Q: The target is an HPt domain-containing protein from Phycisphaerae.

Target sequence: MASDPSALSGPLKSQLEGDPDMAELVGMFVGDLPQRIDAVARALDERRADDLKRITHQLRGSSASYGFPSIGSVAGRIEDSLHELGSSNGADLSSLKATVDELINLCKRATLA

Starting binder: MDKEFDKLLDEAFKKIKDILLKKFKKKKKEESGDEIGEEKLLKELAKEIFKQLKKAAEELYKSGIYSLKEIFFEILGKGLKLIKEIENQ

Here is the predicted structure of the unmutated complex.
Amino acid sequence: MASDPSALSGPLKSQLEGDPDMAELVGMFVGDLPQRIDAVARALDERRADDLKRITHQLRGSSASYGFPSIGSVAGRIEDSLHELGSSNGADLSSLKATVDELINLCKRATLA
Amino acid sequence: MDKEFDKLLDEAFKKIKDILLKKFKKKKKEESGDEIGEEKLLKELAKEIFKQLKKAAEELYKSGIYSLKEIFFEILGKGLKLIKEIENQ
């Protein structure tokens, strides 16, 4: 536990935390992240490259709009790796595990405040 | 068009509309200025925002690979970006 550098970081606050007009939408995004990281973890474990690509593509495209550019950046690295590898469903995705774990860690730390 | 998709679009637009109206009220209070000109401009910007968001949602829906929930959050994110661009003008 203590040896995992990504687990040692505190809450990941939205860049929109100081904007009360955006608080509801940021909260909805944060509230949906557990479902997204469950889907990402399952896609990795089940070798579902198409699902992993779709989920990371969406996080890459939208996370910054909710004030989480770091989530979008890591998601983009996973998507780029999937494209570079030419991965399809059934392919071994274990080379992506460290980056997927990084994405999951960021999503678990995400908070409005 | 699917009734569930239409319902999702209505919900997303309502949330974006509410935020846009809050931004308009805040700006109007601070400026104490031309209410008629600013209200007309805001309505035109809202129409353009919703036009862009509807087009984006329909493209995602027609692709057949996105769930309605995925479309909902994508559209909200795009709407937030457009509102931020208006606020910075």

A: All structures and outcomes here are computed predictions, not measurements, and real binding may differ.

Q: Phe73, on the binder's third helix, rests against target Met28, Phe29 and Asp32, with a backbone hydrogen bond to target Tyr66. Is F73L likely to reinforce the interaction?

A: Yes, it is predicted to, and this becomes the working design. Leu73 loses Phe29 but keeps the other contacts. A smaller, nonaromatic hydrophobic side chain may fit this spot more comfortably.

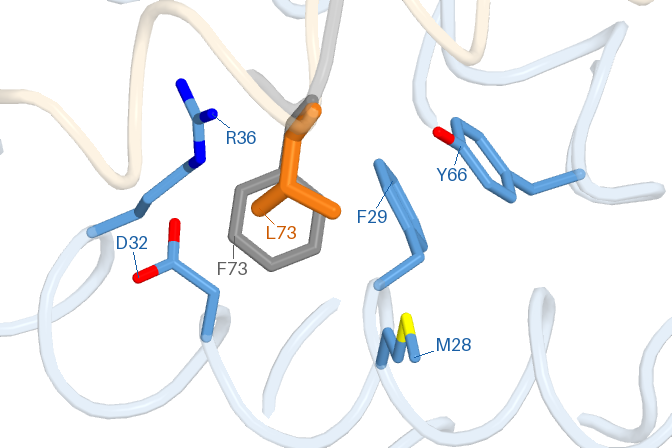
F73L, with the old side chain gray, the new one orange, and target Met28, Phe29, Asp32 and Tyr66 blue. Throughout, dashed lines are the polar contacts of just the one model drawn; the discussion ignores those that don't recur across predictions.

Q: Binder Leu73 touches target Met28 and Asp32, while binder Leu80 nestles among target Met22, Leu25, Ser65 and Tyr66. Good or bad for binding: L73Y with L80F?

A: Very bad, by the prediction, and no reliable bound arrangement emerges. The aromatic rings may crowd the interface, though neither change can be blamed alone.

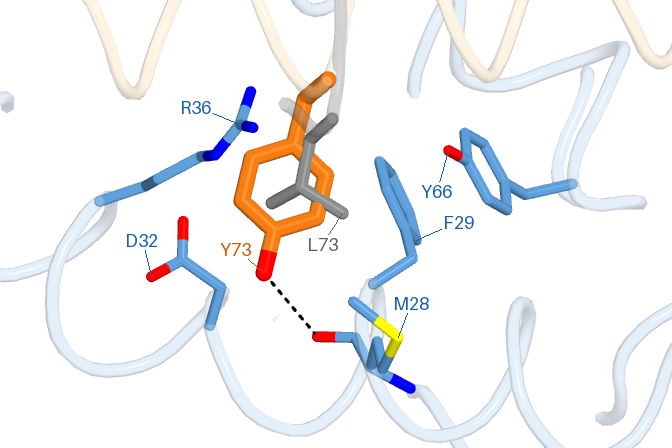
L73Y beside target Met28, Phe29, Asp32 and Tyr66.

Q: Binder Lys69 forms a salt bridge with target Asp32, which binder Leu73 also touches. Would swapping the working design for the K69H and L73Q variant improve our hit?

A: No, a setback is expected. His69 hydrogen-bonds to target Asp32 and Gln73 to target Tyr66, but these probably cannot replace the salt bridge and leucine's packing. Binder Lys22 also loses its bridge to target Asp21.

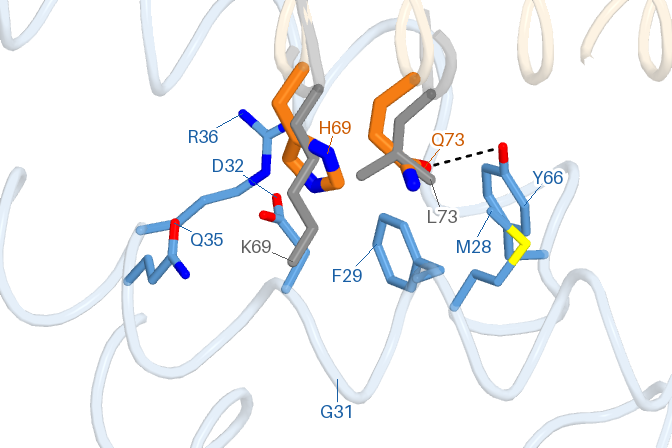
K69H and L73Q near target Met28, Asp32 and Tyr66.

Q: Is K69E, which reverses the charge paired with target Asp32, likely to reinforce the interaction?

A: No, it is predicted to undermine it. Glu69 still touches Asp32, but the salt bridge is gone, and the neighboring acids probably repel. A new contact between binder Ile19 and target Asp21 does not compensate.

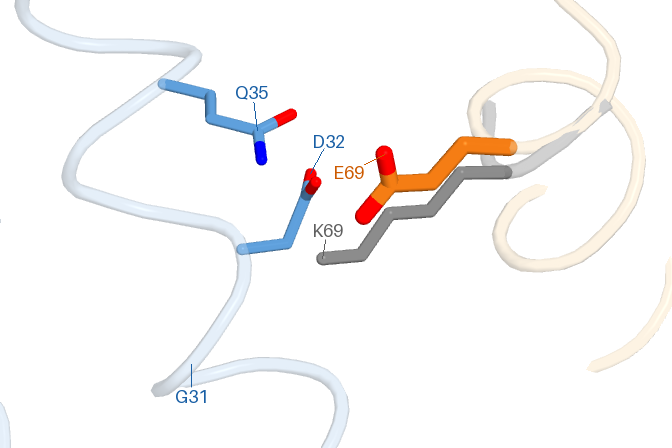
K69E beside target Gly31, Asp32 and Gln35.

Q: Back to binder Leu73, against target Met28, and binder Leu80, against target Met22 and Leu25. Is L73M with L80Q good or bad for binding?

A: Bad, by a wide computed margin, and the binder cannot be placed with confidence. Putting polar glutamine in a largely hydrophobic patch is a plausible cause, but methionine may contribute.

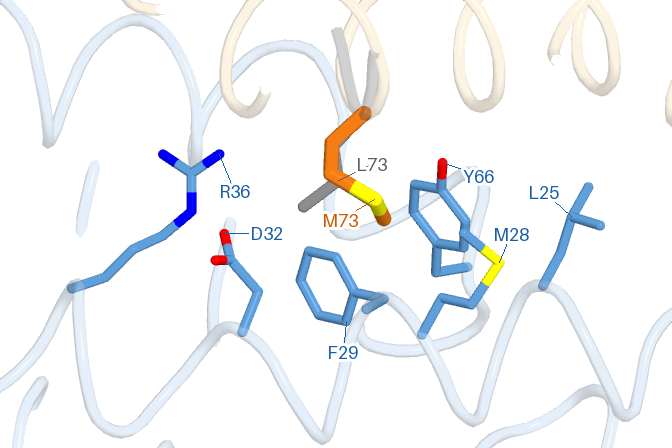
L73M near target Leu25, Met28, Phe29 and Asp32.

Q: Glu70, on the binder's third helix, makes a salt bridge with target Arg54. Would the E70D variant be an improvement?

A: No, it is a predicted setback. Asp70 pairs with target Arg36 instead and sits near the like charge of target Asp32. Glutamate's extra carbon seems to help it reach Arg54 while avoiding that repulsion.

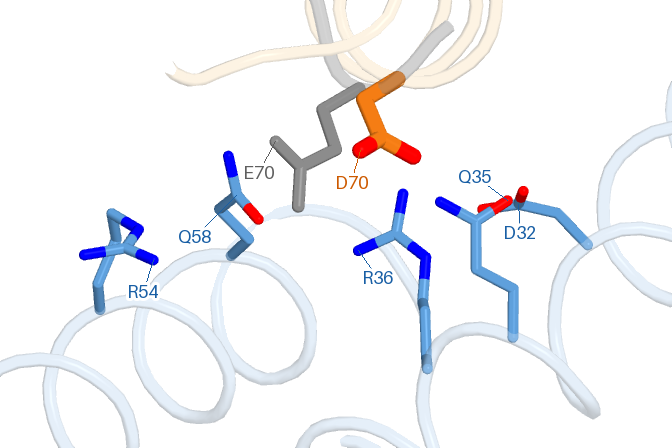
E70D among target Asp32, Arg36 and Arg54.

Q: Binder Lys23, on the first helix, pairs with target Asp19, and binder Leu76, on the third, contacts target Leu25 and Tyr66. Are K23N and L76W together likely to reinforce the interaction?

A: No, they are expected to undermine it severely, leaving no trustworthy picture of the complex. The lost positive charge, tryptophan's bulk or both could be responsible.

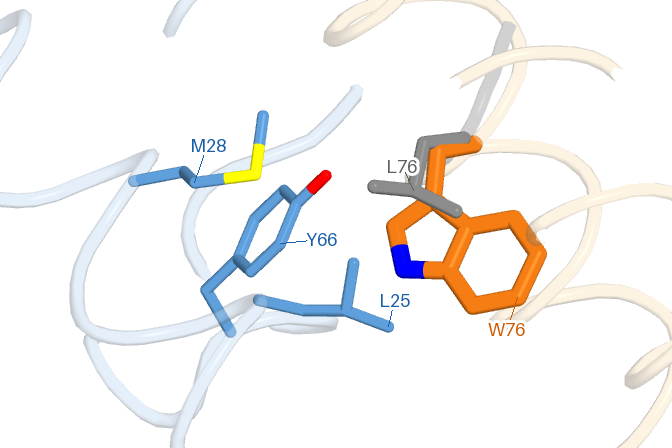
L76W beside target Leu25, Met28 and Tyr66.

Q: Ile19, on the binder's first helix, leans on target Leu25. Good or bad for binding: I19Y?

A: Bad, as modelled. Tyr19 contacts target Met22 instead. Compact isoleucine may suit the hydrophobic surface at Leu25 better than a long ring with a polar tip.

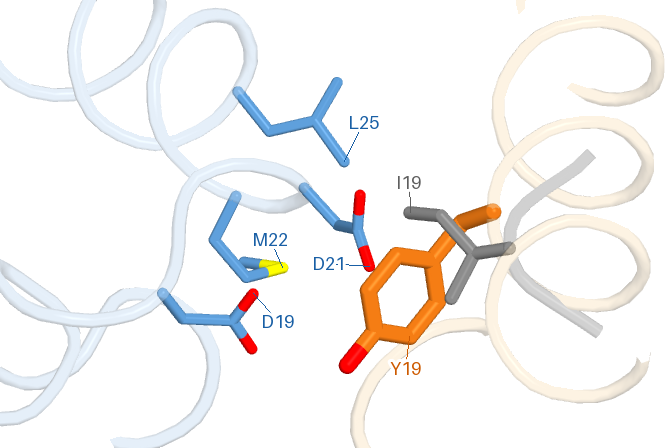
I19Y near target Asp21, Met22 and Leu25.

Q: Would L80W alone improve our hit, replacing the leucine that sits among target Met22, Leu25, Ser65 and Tyr66?

A: No, the prediction is a major setback, with no dependable placement of the binder. This site probably lacks room for tryptophan's double ring.

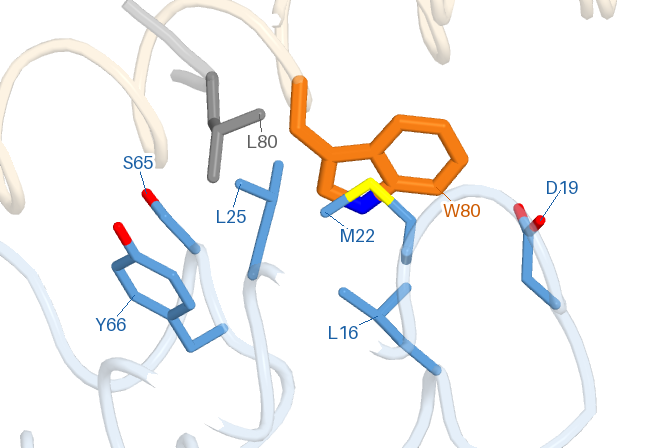
L80W among target Met22, Leu25, Ser65 and Tyr66.

Q: Binder Lys15, on the first helix, bridges to target Glu24 and lies along target Leu25 and Met28. Is K15S likely to reinforce the interaction?

A: No, the computed interaction weakens. Ser15 makes no lasting contact with the target. Lysine apparently offers both a charged tip for pairing and a long carbon stem for packing, and serine has neither.

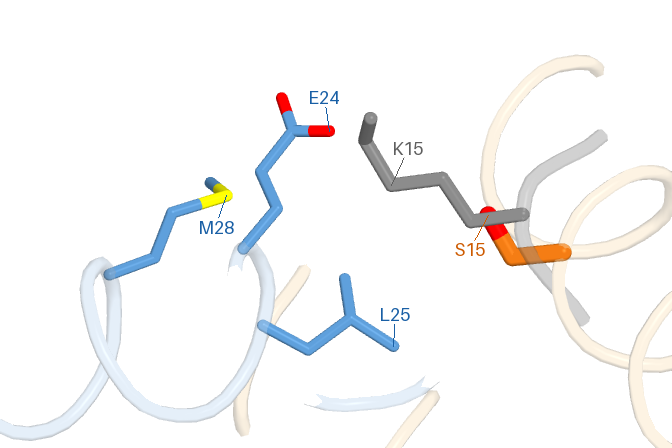
K15S opposite target Glu24, Leu25 and Met28.

Q: Binder Lys81, on the third helix, only grazes target Gly61 and Ser65. Is K81E good or bad for binding?

A: It is predicted to be bad. Glu81 still brushes Ser65, and such faint contacts do not explain the result.

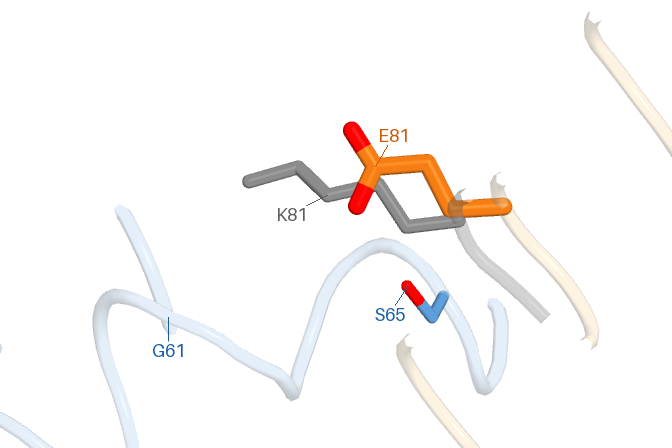
K81E near target Gly61 and Ser65.

Q: Would trading the working design for the E70L variant help, with leucine replacing the partner of target Arg54?

A: No, a large setback is expected. Leu70 lies against target Arg36 but cannot form a salt bridge. With aspartate also falling short, this position seems to need both negative charge and reach.

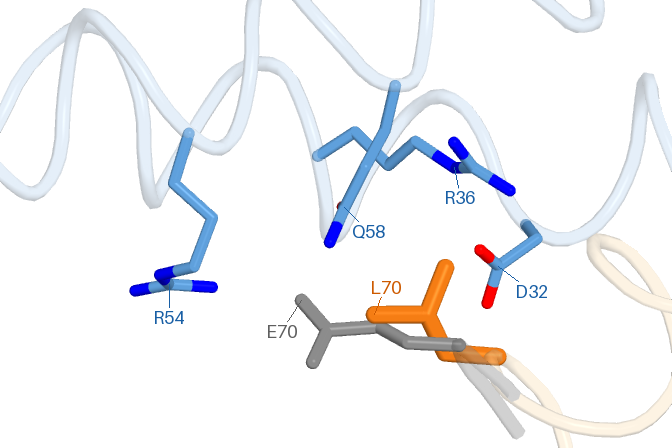
E70L among target Asp32, Arg36, Arg54 and Gln58.

Q: L80I reshapes the binder side chain touching target Met22, Leu25, Ser65 and Tyr66. Is it likely to reinforce the interaction?

A: Yes, reinforcement is predicted, and L80I joins F73L in the working design. Ile80 keeps the same neighbors, so branching nearer the backbone may simply fit better. Shifts elsewhere could also matter: binder Lys23 gains a salt bridge to target Asp21 as binder Lys22 loses its own, and binder Lys84 now meets target Leu16.

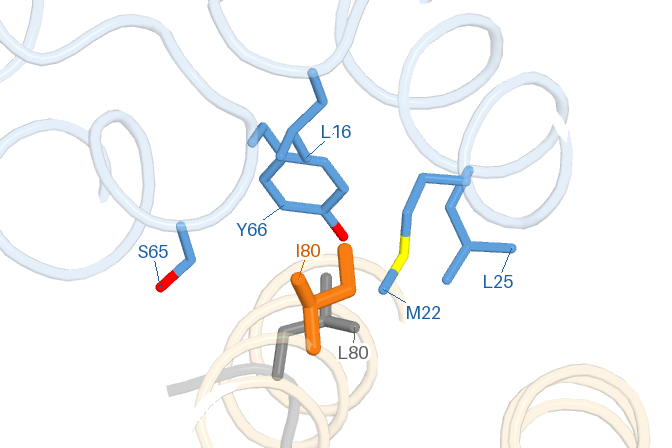
L80I among target Leu16, Met22, Leu25, Ser65 and Tyr66.

Q: Binder Lys22 now hardly reaches target Asp21, and binder Glu74, on the third helix, only skims target Gln58 and Ser62. Good or bad for binding: K22R with E74H?

A: Good, according to the prediction, so both enter the working design. Arg22 forms a salt bridge with target Asp21, while His74 has no stable target contact and binder Phe72 loses touch with target Met28. The bridge is a plausible reason, but neither change is tested alone.

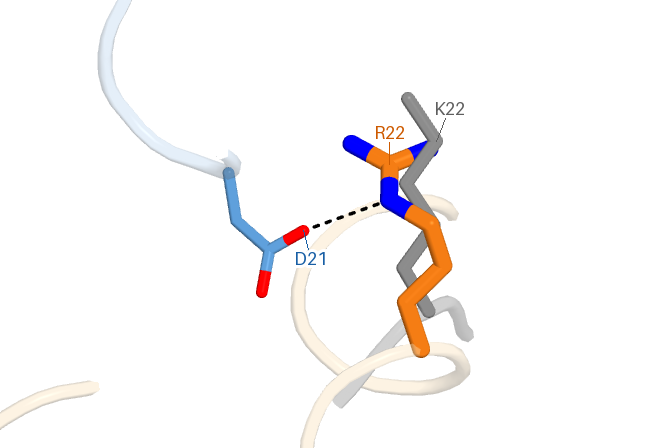
K22R beside target Asp21.

Q: Binder Glu70 still pairs with target Arg54, and binder Ile80 contacts target Met22, Leu25 and Tyr66. Would the E70K and I80Y variant improve our hit?

A: No, it is a severe computed setback, without a convincing bound structure. Lysine may repel Arg54 and tyrosine may overfill its site, though their effects cannot be separated.

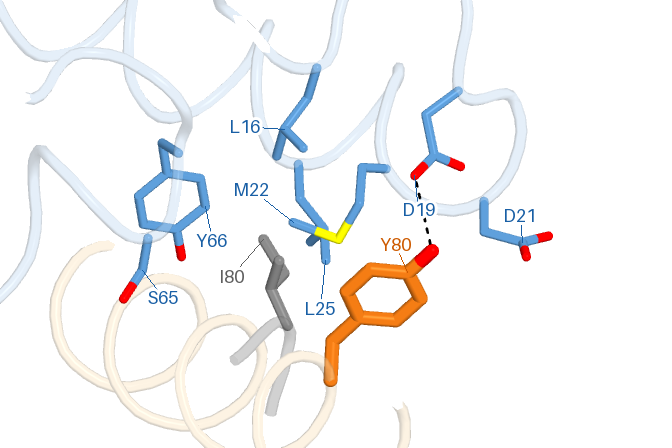
I80Y near target Met22, Leu25, Ser65 and Tyr66.

Q: Binder Lys23 now forms salt bridges with target Asp19 and Asp21. Is K23A likely to reinforce the interaction?

A: No, it is predicted to undermine it greatly. Ala23 has no persistent target contact, and binder Ile19 slips off target Asp21. Binder Phe72 and Ile80 regain target Met28 and Ser65, respectively, without making up the loss. Lys23 appears to anchor the first helix to this acidic patch.

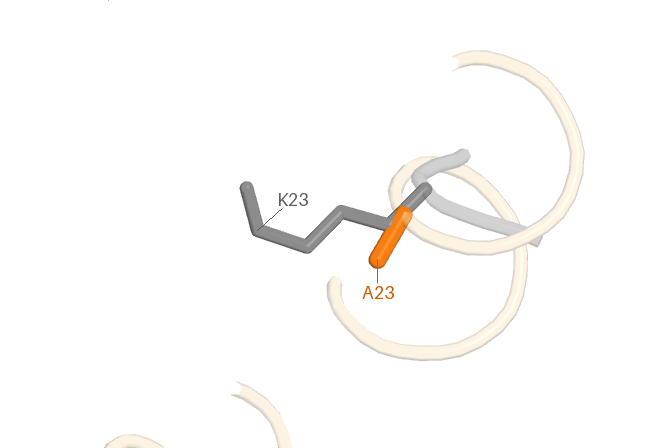
K23A, with the old binder overlaid on the new pose and no target residue near enough to draw.

Q: Binder Lys26, also on the first helix, pairs with target Asp21, as binder Glu70 does with target Arg54. Is K26L with E70F good or bad for binding?

A: Very bad, as modelled, and the binder's position becomes uncertain. Each change replaces a charged partner with a hydrophobic group, which probably explains the loss, though their shares are unknown.

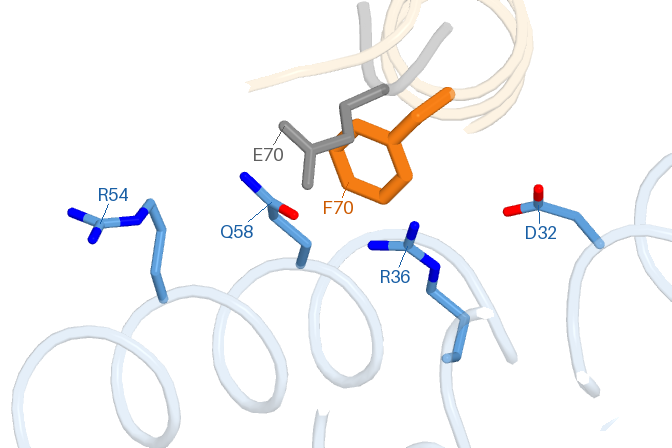
E70F among target Asp32, Arg36, Arg54 and Gln58.

Q: Which design comes out best overall?

A: The one carrying K22R, F73L, E74H and L80I. It is predicted to be far better than the start, with a confidently modelled interface.

Final binder: MDKEFDKLLDEAFKKIKDILLRKFKKKKKEESGDEIGEEKLLKELAKEIFKQLKKAAEELYKSGIYSLKEIFLHILGKGIKLIKEIENQ

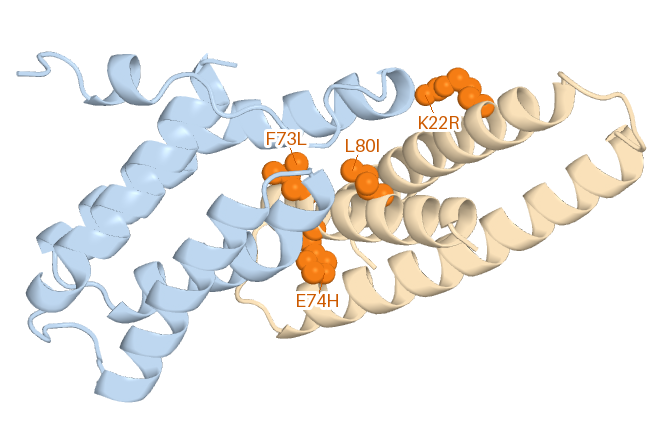
The final complex, with the target pale blue, the binder pale orange and the changed side chains as orange spheres.

Q: What does this target want from a binder?

A: The predictions favor medium-sized aliphatic side chains against target Met22, Leu25, Met28 and Tyr66, supplied by binder Ile19, Leu73, Leu76 and Ile80. Binder Gly77 adds backbone hydrogen bonds to target Ser65 and Tyr66, and the binder's own Tyr66 rests on target Arg54 and Gln58, though neither binder position is varied.

Around that core they favor long side chains of complementary charge. Binder Arg22, Lys23 and Lys26 face the target's acidic Asp19 and Asp21 patch, where losing Lys23 is very costly. Binder Lys15, Lys69 and Glu70 pair with target Glu24, Asp32 and Arg54, respectively.

They disfavor shortening, neutralizing or reversing the charged partners, and placing aromatic rings at binder positions 19, 73 or 80. Tryptophan at 76 and glutamine at 73 or 80 also look unfavorable, though that evidence comes only from paired changes.